Biochemist: The target is a single-stranded DNA-binding protein from Clostridiaceae: MNKVIMVGRITKDSELIQLEGSTRSVIKFVLAVNRRFSKKNEERDADFISVVYWSNYGDKIQPYLLKGKLIGISGKITTRSYTGADGSKKYITEVEADNIQFLENKKENLVQENVM

The starting design is a 63-residue minibinder: SDDLYYDYRFILRIVENFRRKIEEYLEGDDEDEEYLQFLIEAFRVFSEIAIEMEAELEAEAAN

Predicted starting complex, target first:
């Protein structure tokens, strides 16, 4: 069983990548997930988690996955590897989303549009 | 295909998410027209995607 469940805020507008010769696209973003304990200052400790979502409708979905949006994500942890120039193996870890929930409250959504 | 079916279910959950937000808004006393329009537009967009996916699933089943 490989399952991840997270709540966090999107750190930058999501990137839409359309695959040439395919109807598939991928939406990529980084989710900031606050840690359980943080200091009392404005600077909070967070984990920055790379998320990917595969869709044939990425161009219609991407505008809802913008900087500052509060979302819930479920999916699975995946890794992919590539070989470096000298033969070393490198690993990239991502969460492949299978469910997204938009958690923004009405007032938080509007107030944060111009400030965040 | 199973991938398309799971994507369809994914989109249906988003449709339900926004439907519930609209219901919660209407049950309240809020008069934030801009927020309501955002919710309605989101609901419309994802509902249209769901309809297109349903048509794709029907086309697959016919083959």
């Amino acid at each position: 069983m490989n399952k991840v469940i997270m709540v966090g805020r999107i750190t930058k507008d999501s990137e839409l990548i359309q695959l040439e010769g395919s109807t598939r696209s991928v939406i990529k973003f980084v989710l900031a997930v606050n840690r359980r304990f943080s200091k009392k200052n404005e600077e909070r400790d967070a984990d920055f988690i790379s998320v990917v979502y595969w869709s044939n409708y990425g161009d219609k979905i991407q505008p809802y996955l913008l900087k500052g949006k509060l979302i819930g994500i479920s999916g699975k942890i995946t890794t992919r590897s590539y070989t470096g120039a000298d033969g070393s193996k490198k690993y990239i870890t991502e969460v492949e989303a299978d469910n997204i929930q938009f958690l923004e409250n009405k007032k938080e959504n509007l107030v944060q549009e111009n400030v965040m | 295909s199973d991938d398309l079916y799971y994507d369809y279910r994914f989109i249906l959950r988003i449709v339900e998410n926004f439907r519930r937000k609209i219901e919660e808004y209407l049950e309240g006393d809020d008069e934030d027209e801009e927020y309501l329009q955002f919710l309605i537009e989101a609901f419309r967009v994802f509902s249209e995607i769901a309809i297109e996916m349903e048509a794709e699933l029907e086309a697959e089943a016919a083959n």

Where do they meet?

Structural biologist: Two binder helices and their connecting loop lie against target strands bearing Tyr53, Ser55 and Asp98 to Phe102, a helix bearing Lys60, Ile61 and Tyr64, and loops around Tyr57 and Lys106. All structures and binding outcomes here are computer predictions, not measurements. Each trial is compared with the template, the best design so far.

Biochemist: What does Asn17→Asp + Asp30→Asn + Met53→Pro do to the binder?

Structural biologist: Asn17, in the first helix, hydrogen-bonds to the backbone of target Phe102. Asp30, in the loop, forms a salt bridge with target Lys106, and Met53, in the second helix, rests on target Tyr57. Predicted binding is weaker, and no reliable pose emerges. Proline may disrupt the helix, but the edits cannot be separated.

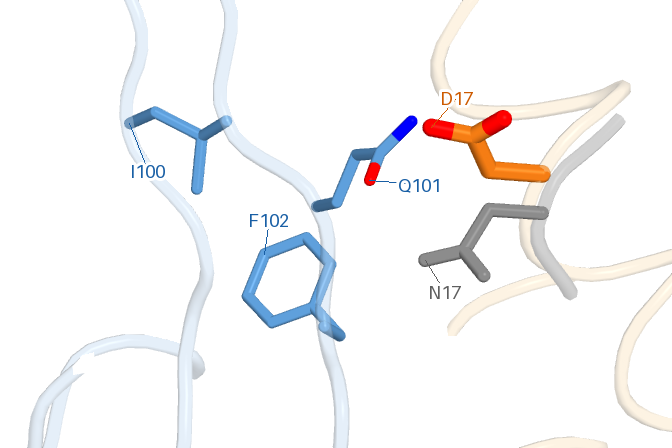
Asn17→Asp near Ile100, Gln101 and Phe102, with the old side chain gray, the new one orange and target residues blue. Here and below, any dashes link polar atoms that lie close in one sampled model; some don't hold up in repeat predictions, and the text doesn't count them.

Biochemist: And Ile14→Leu?

Structural biologist: Ile14, in the first helix, packs against target Phe102. The modelled interaction gets stronger, so this becomes the template. Leucine keeps that contact, and binder Lys21 gains a hydrogen bond to the backbone of target Leu103. Leucine's shape may suit the ring or the helix better.

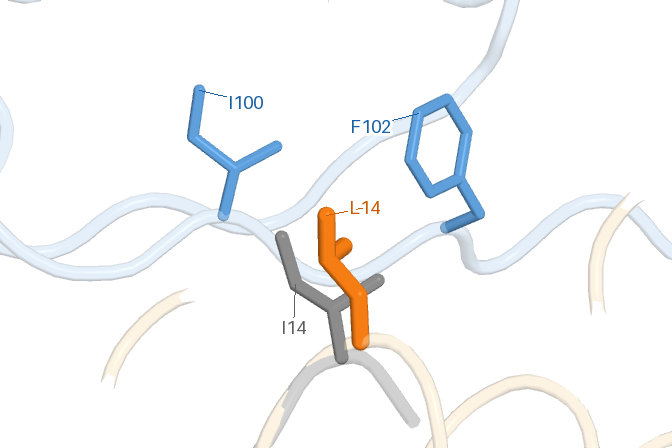
Ile14→Leu beside target Ile100 and Phe102.

Biochemist: What about Met53→Val?

Structural biologist: Met53 lies against target Tyr57. Predicted binding is much stronger, and the edit is carried forward. Valine still touches the ring, while binder Asp7 gains a hydrogen bond to target Ser55. A compact hydrophobic group perhaps lets the helices settle better than flexible methionine does.

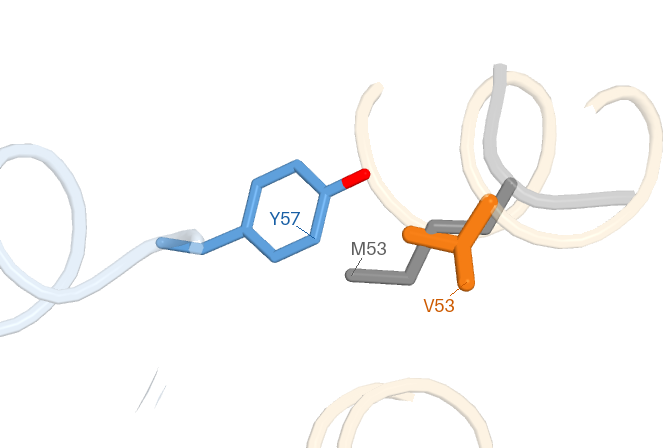
Met53→Val beside target Tyr57.

Biochemist: How does Asp7→Glu fare?

Structural biologist: Asp7, in the first helix, pairs with target Arg24, hydrogen-bonds to Ser55 and the Asn56 backbone, and touches Tyr57. The predicted effect is positive, and Glu7 joins the template. It gives up Arg24 and Tyr57 but keeps the hydrogen bonds, adds one to target Tyr53, and packs against Tyr53 and Ser55. The extra methylene probably brings this strand within better reach.

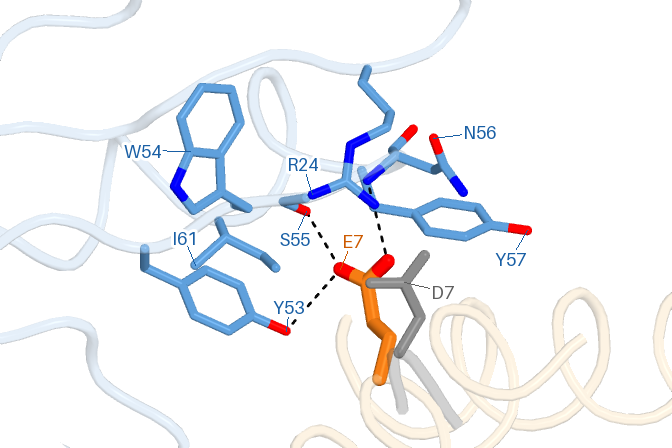
Asp7→Glu among target Arg24, Tyr53, Ser55, Asn56 and Tyr57.

Biochemist: And Glu7→Ile?

Structural biologist: Glu7 holds that network with target Tyr53, Ser55 and Asn56. The modelled interaction gets much weaker, with no dependable pose. Isoleucine's side chain cannot hydrogen-bond, which likely leaves those polar groups without a partner.

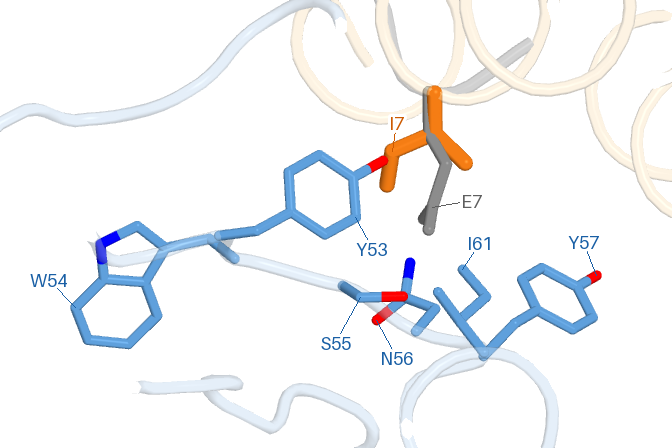
Glu7→Ile laid onto the earlier pose, near target Tyr53, Ser55 and Asn56.

Biochemist: What happens with Phe46→Ser?

Structural biologist: Phe46, in the second helix, sits against target Ile61 and Tyr64. The edit is predicted to be very harmful, and the binder cannot be placed with confidence. A small polar side chain presumably leaves this hydrophobic patch uncovered.

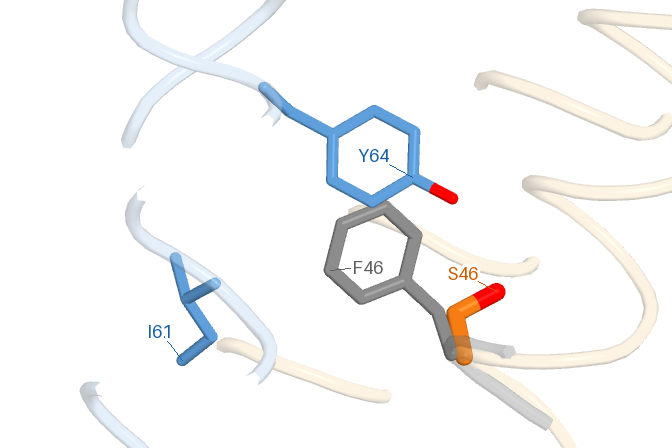
Phe46→Ser laid onto the earlier pose, near target Ile61 and Tyr64.

Biochemist: And Phe46→Gln?

Structural biologist: This replaces the same ring on target Ile61 and Tyr64. Predicted binding is far weaker, again without a trustworthy pose. Glutamine is longer than serine, so the shared problem seems to be losing a broad nonpolar surface.

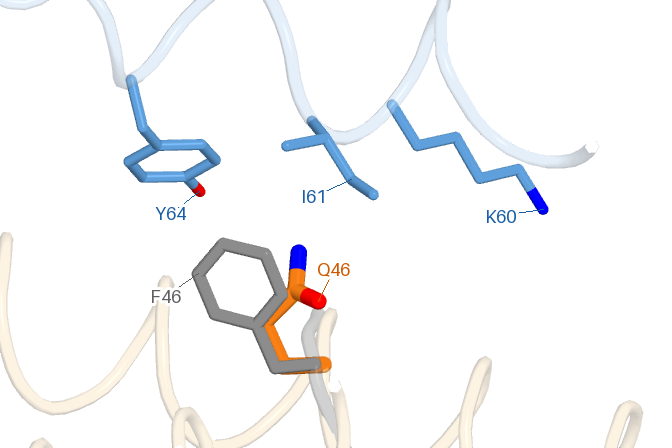
Phe46→Gln laid onto the earlier pose, near target Lys60, Ile61 and Tyr64.

Biochemist: What does Asp30→Tyr do?

Structural biologist: In the current template, loop residue Asp30 touches target Lys107 and forms a salt bridge with it. The edit is predicted to be harmless but no help, so the template stays. Tyrosine only grazes target Lys106 and Glu108, suggesting that the salt bridge contributes little.

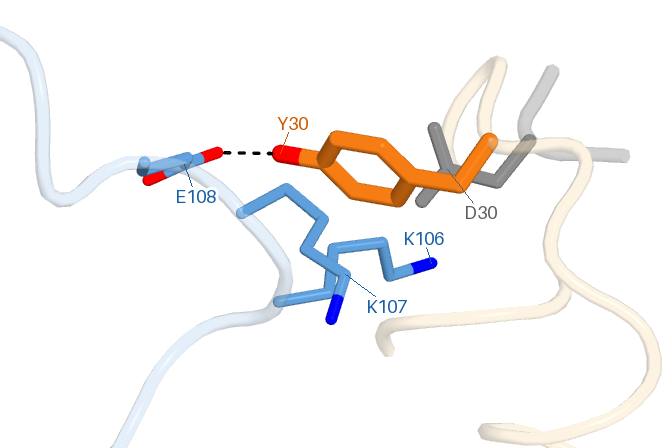
Asp30→Tyr near target Lys106, Lys107 and Glu108.

Biochemist: How about Leu4→Tyr + Asp30→Glu + Phe38→Tyr?

Structural biologist: Leu4, early in the first helix, brushes target Asn56. Asp30 pairs with target Lys107, and Phe38, in the second helix, lies on target Tyr64. The set is predicted to be helpful, and all three enter the template. Tyr4 packs against Asn56, Glu30 pairs with target Lys106, and Tyr38 keeps Tyr64 while hydrogen-bonding to target Lys69. Binder Asp3 also gains a hydrogen bond to Asn56, though binder Lys21 and Glu56 lose theirs to target Asn105 and Tyr57. No single edit can take the credit.

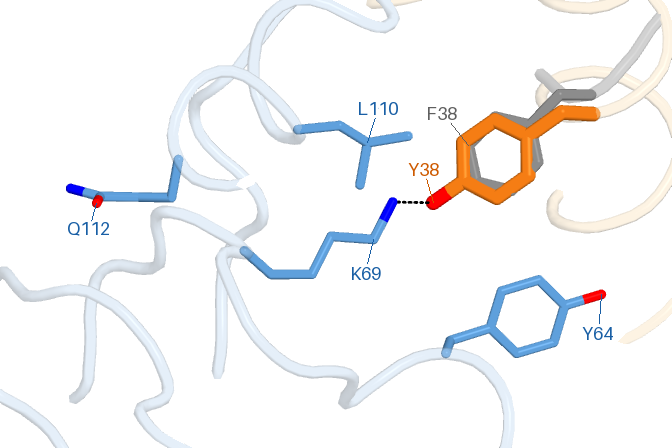
Phe38→Tyr near target Tyr64 and Lys69.

Biochemist: And Asn17→Tyr?

Structural biologist: Asn17 touches target Gln101 and hydrogen-bonds to the Phe102 backbone. The predicted effect is strongly negative. Tyrosine packs against Phe102, but the hydrogen bond disappears, and contacts farther along the helix are lost too. A bulky ring probably cannot fit the strand edge as the small amide does.

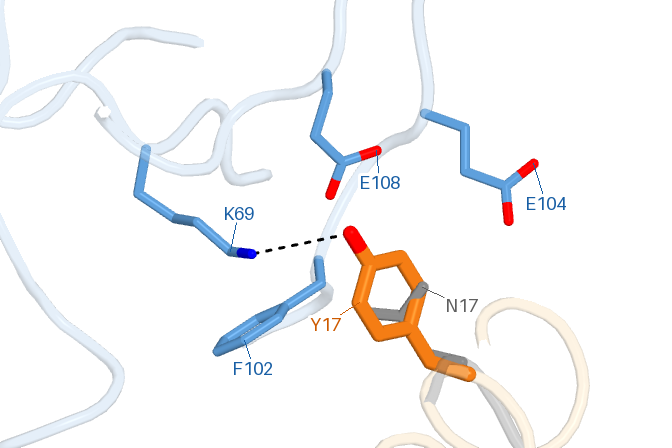
Asn17→Tyr near target Lys69, Phe102 and Glu104, with the old binder laid onto the new pose.

Biochemist: What comes of Phe10→Ile?

Structural biologist: Phe10, in the first helix, spans target Tyr53, Asp98, Asn99 and Ile100. The modelled interaction gets weaker. Isoleucine reaches only Tyr53 and Asp98, and binder Ile11 loses target Ile61. Despite new contacts elsewhere, the smaller side chain seems to underfill this spot.

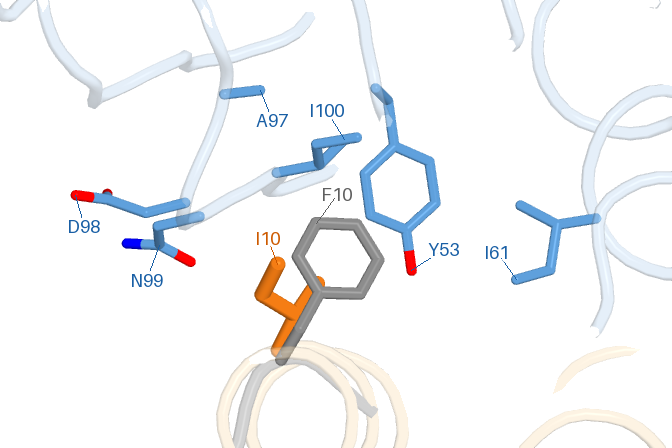
Phe10→Ile near target Tyr53, Asp98, Asn99 and Ile100.

Biochemist: And Ile49→Gln?

Structural biologist: Ile49, in the second helix, nestles among target Tyr57, Lys60 and Ile61. Predicted binding is much weaker, and no convincing pose remains. An amide is probably costly to bury against these largely nonpolar surfaces.

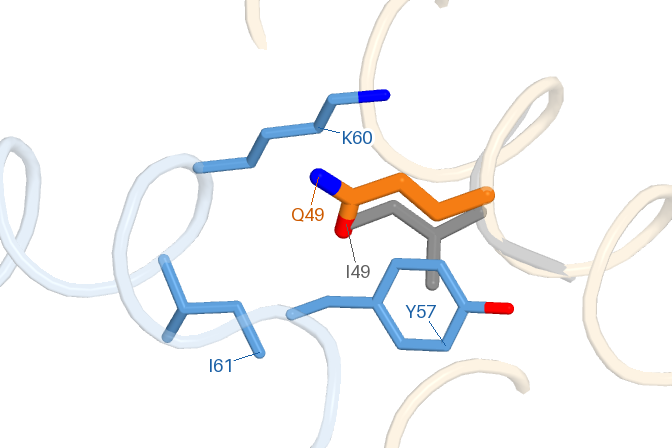
Ile49→Gln laid onto the earlier pose, near target Tyr57, Lys60 and Ile61.

Biochemist: What about Phe10→Thr?

Structural biologist: The template's Phe10 covers target Tyr53 and Asp98 to Ile100. This edit is predicted to be harmful. Threonine keeps Tyr53 and hydrogen-bonds to the Asp98 backbone, but binder Glu7 loses its hold on Tyr53. The new bond apparently cannot make up for the ring's packing.

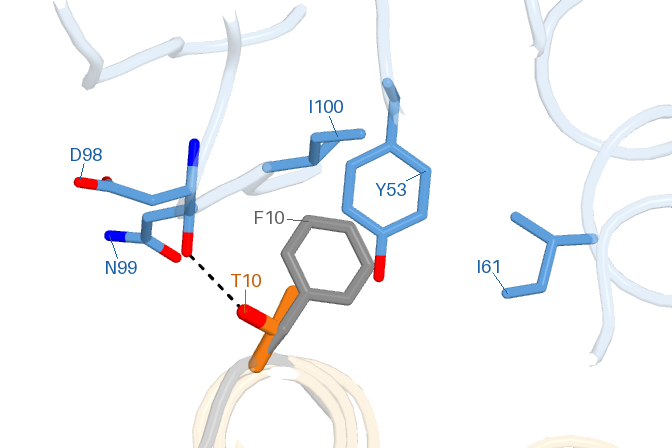
Phe10→Thr near target Tyr53, Asp98, Asn99 and Ile100.

Biochemist: How does Ile49→Val compare?

Structural biologist: Ile49 contacts target Tyr57, Lys60 and Ile61. Predicted binding is essentially unchanged, and isoleucine stays. Valine keeps Tyr57 and Lys60 but misses Ile61, and binder Glu52 loses its salt bridge to Lys60. Set beside glutamine, this suggests that nonpolar character matters more than exact length.

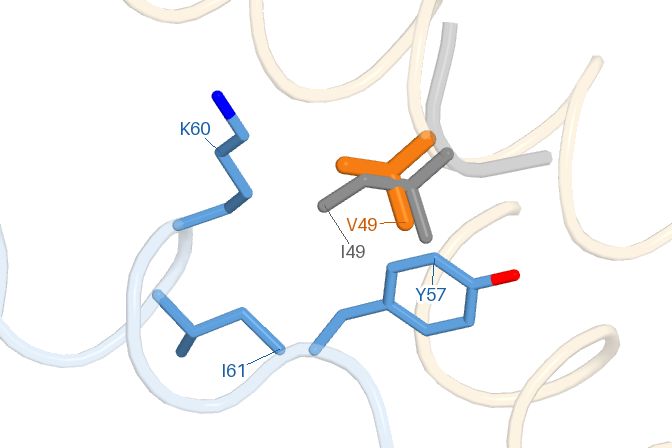
Ile49→Val near target Tyr57, Lys60 and Ile61.

Biochemist: And Phe10→Met + Tyr38→Phe + Glu52→Asn?

Structural biologist: Phe10 lies across target Tyr53 and Asp98 to Ile100. Tyr38 touches target Tyr64 and hydrogen-bonds to Lys69. Glu52, in the second helix, touches target Tyr57 and pairs with Lys60. The modelled interaction gets far weaker. Met10 retains only Tyr53 and Ile100, Phe38 only Tyr64, and Asn52 only Tyr57. The losses may add up, but their shares are unknown.

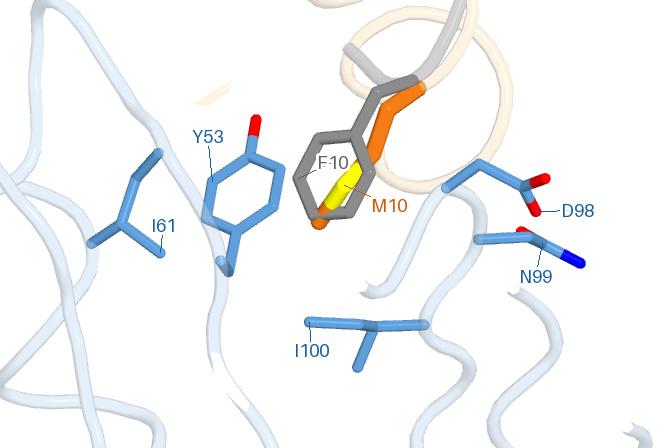
Phe10→Met near target Tyr53, Asp98, Asn99 and Ile100.

Biochemist: What does Val53→Ser do?

Structural biologist: Binder Val53 rests on target Tyr57. The predicted effect is negative. Serine still touches the ring, and its backbone hydrogen-bonds to Tyr57, but binder Asp3, Phe10 and Ile11 lose contacts. Together with the methionine comparison, this suggests a preference for something both compact and hydrophobic.

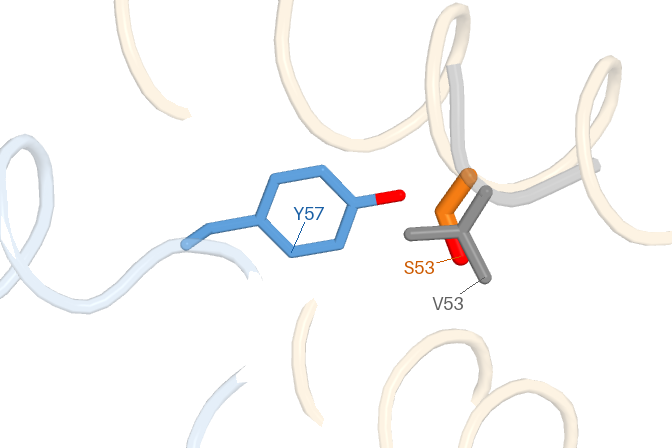
Val53→Ser beside target Tyr57.

Biochemist: Which design comes out best overall?

Structural biologist: The one carrying Leu4→Tyr + Asp7→Glu + Ile14→Leu + Asp30→Glu + Phe38→Tyr + Met53→Val. Its predicted binding is much stronger than the starting design's, and its interface is modelled with confidence.

Its sequence is: SDDYYYEYRFILRLVENFRRKIEEYLEGDEEDEEYLQYLIEAFRVFSEIAIEVEAELEAEAAN

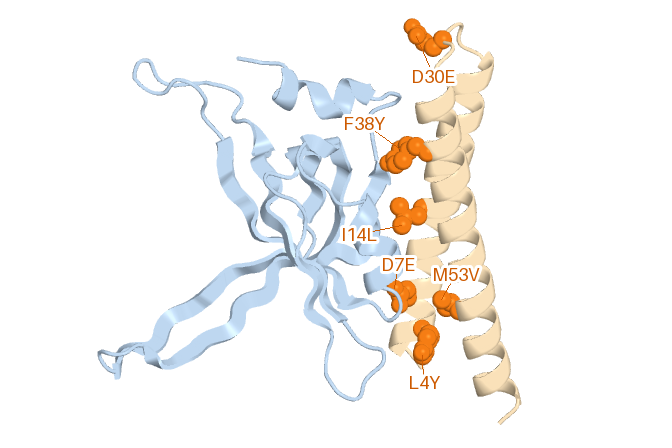
The final complex, with the target pale blue, the binder pale orange and side chains that differ from the start as orange spheres.

Biochemist: So what does this target want from a binder?

Structural biologist: The predictions favor hydrophobic packing framed by well-placed hydrogen bonds. On the binder's first helix, that means Phe10 across target Tyr53 and Asp98 to Ile100, and Leu14 against target Phe102. Glu7 supplies hydrogen bonds around target Ser55, and Asn17 a small amide for the Phe102 backbone.

On the second helix, they favor Phe46 against target Ile61 and Tyr64, isoleucine or valine at 49, and valine at 53 against target Tyr57. Binder Tyr4, Glu30 and Tyr38 are supported only as a group, and position 30 appears tolerant.

They argue against polar side chains at binder positions 46, 49 and 53, smaller ones at 10, a nonpolar one at 7 and a bulky ring at 17.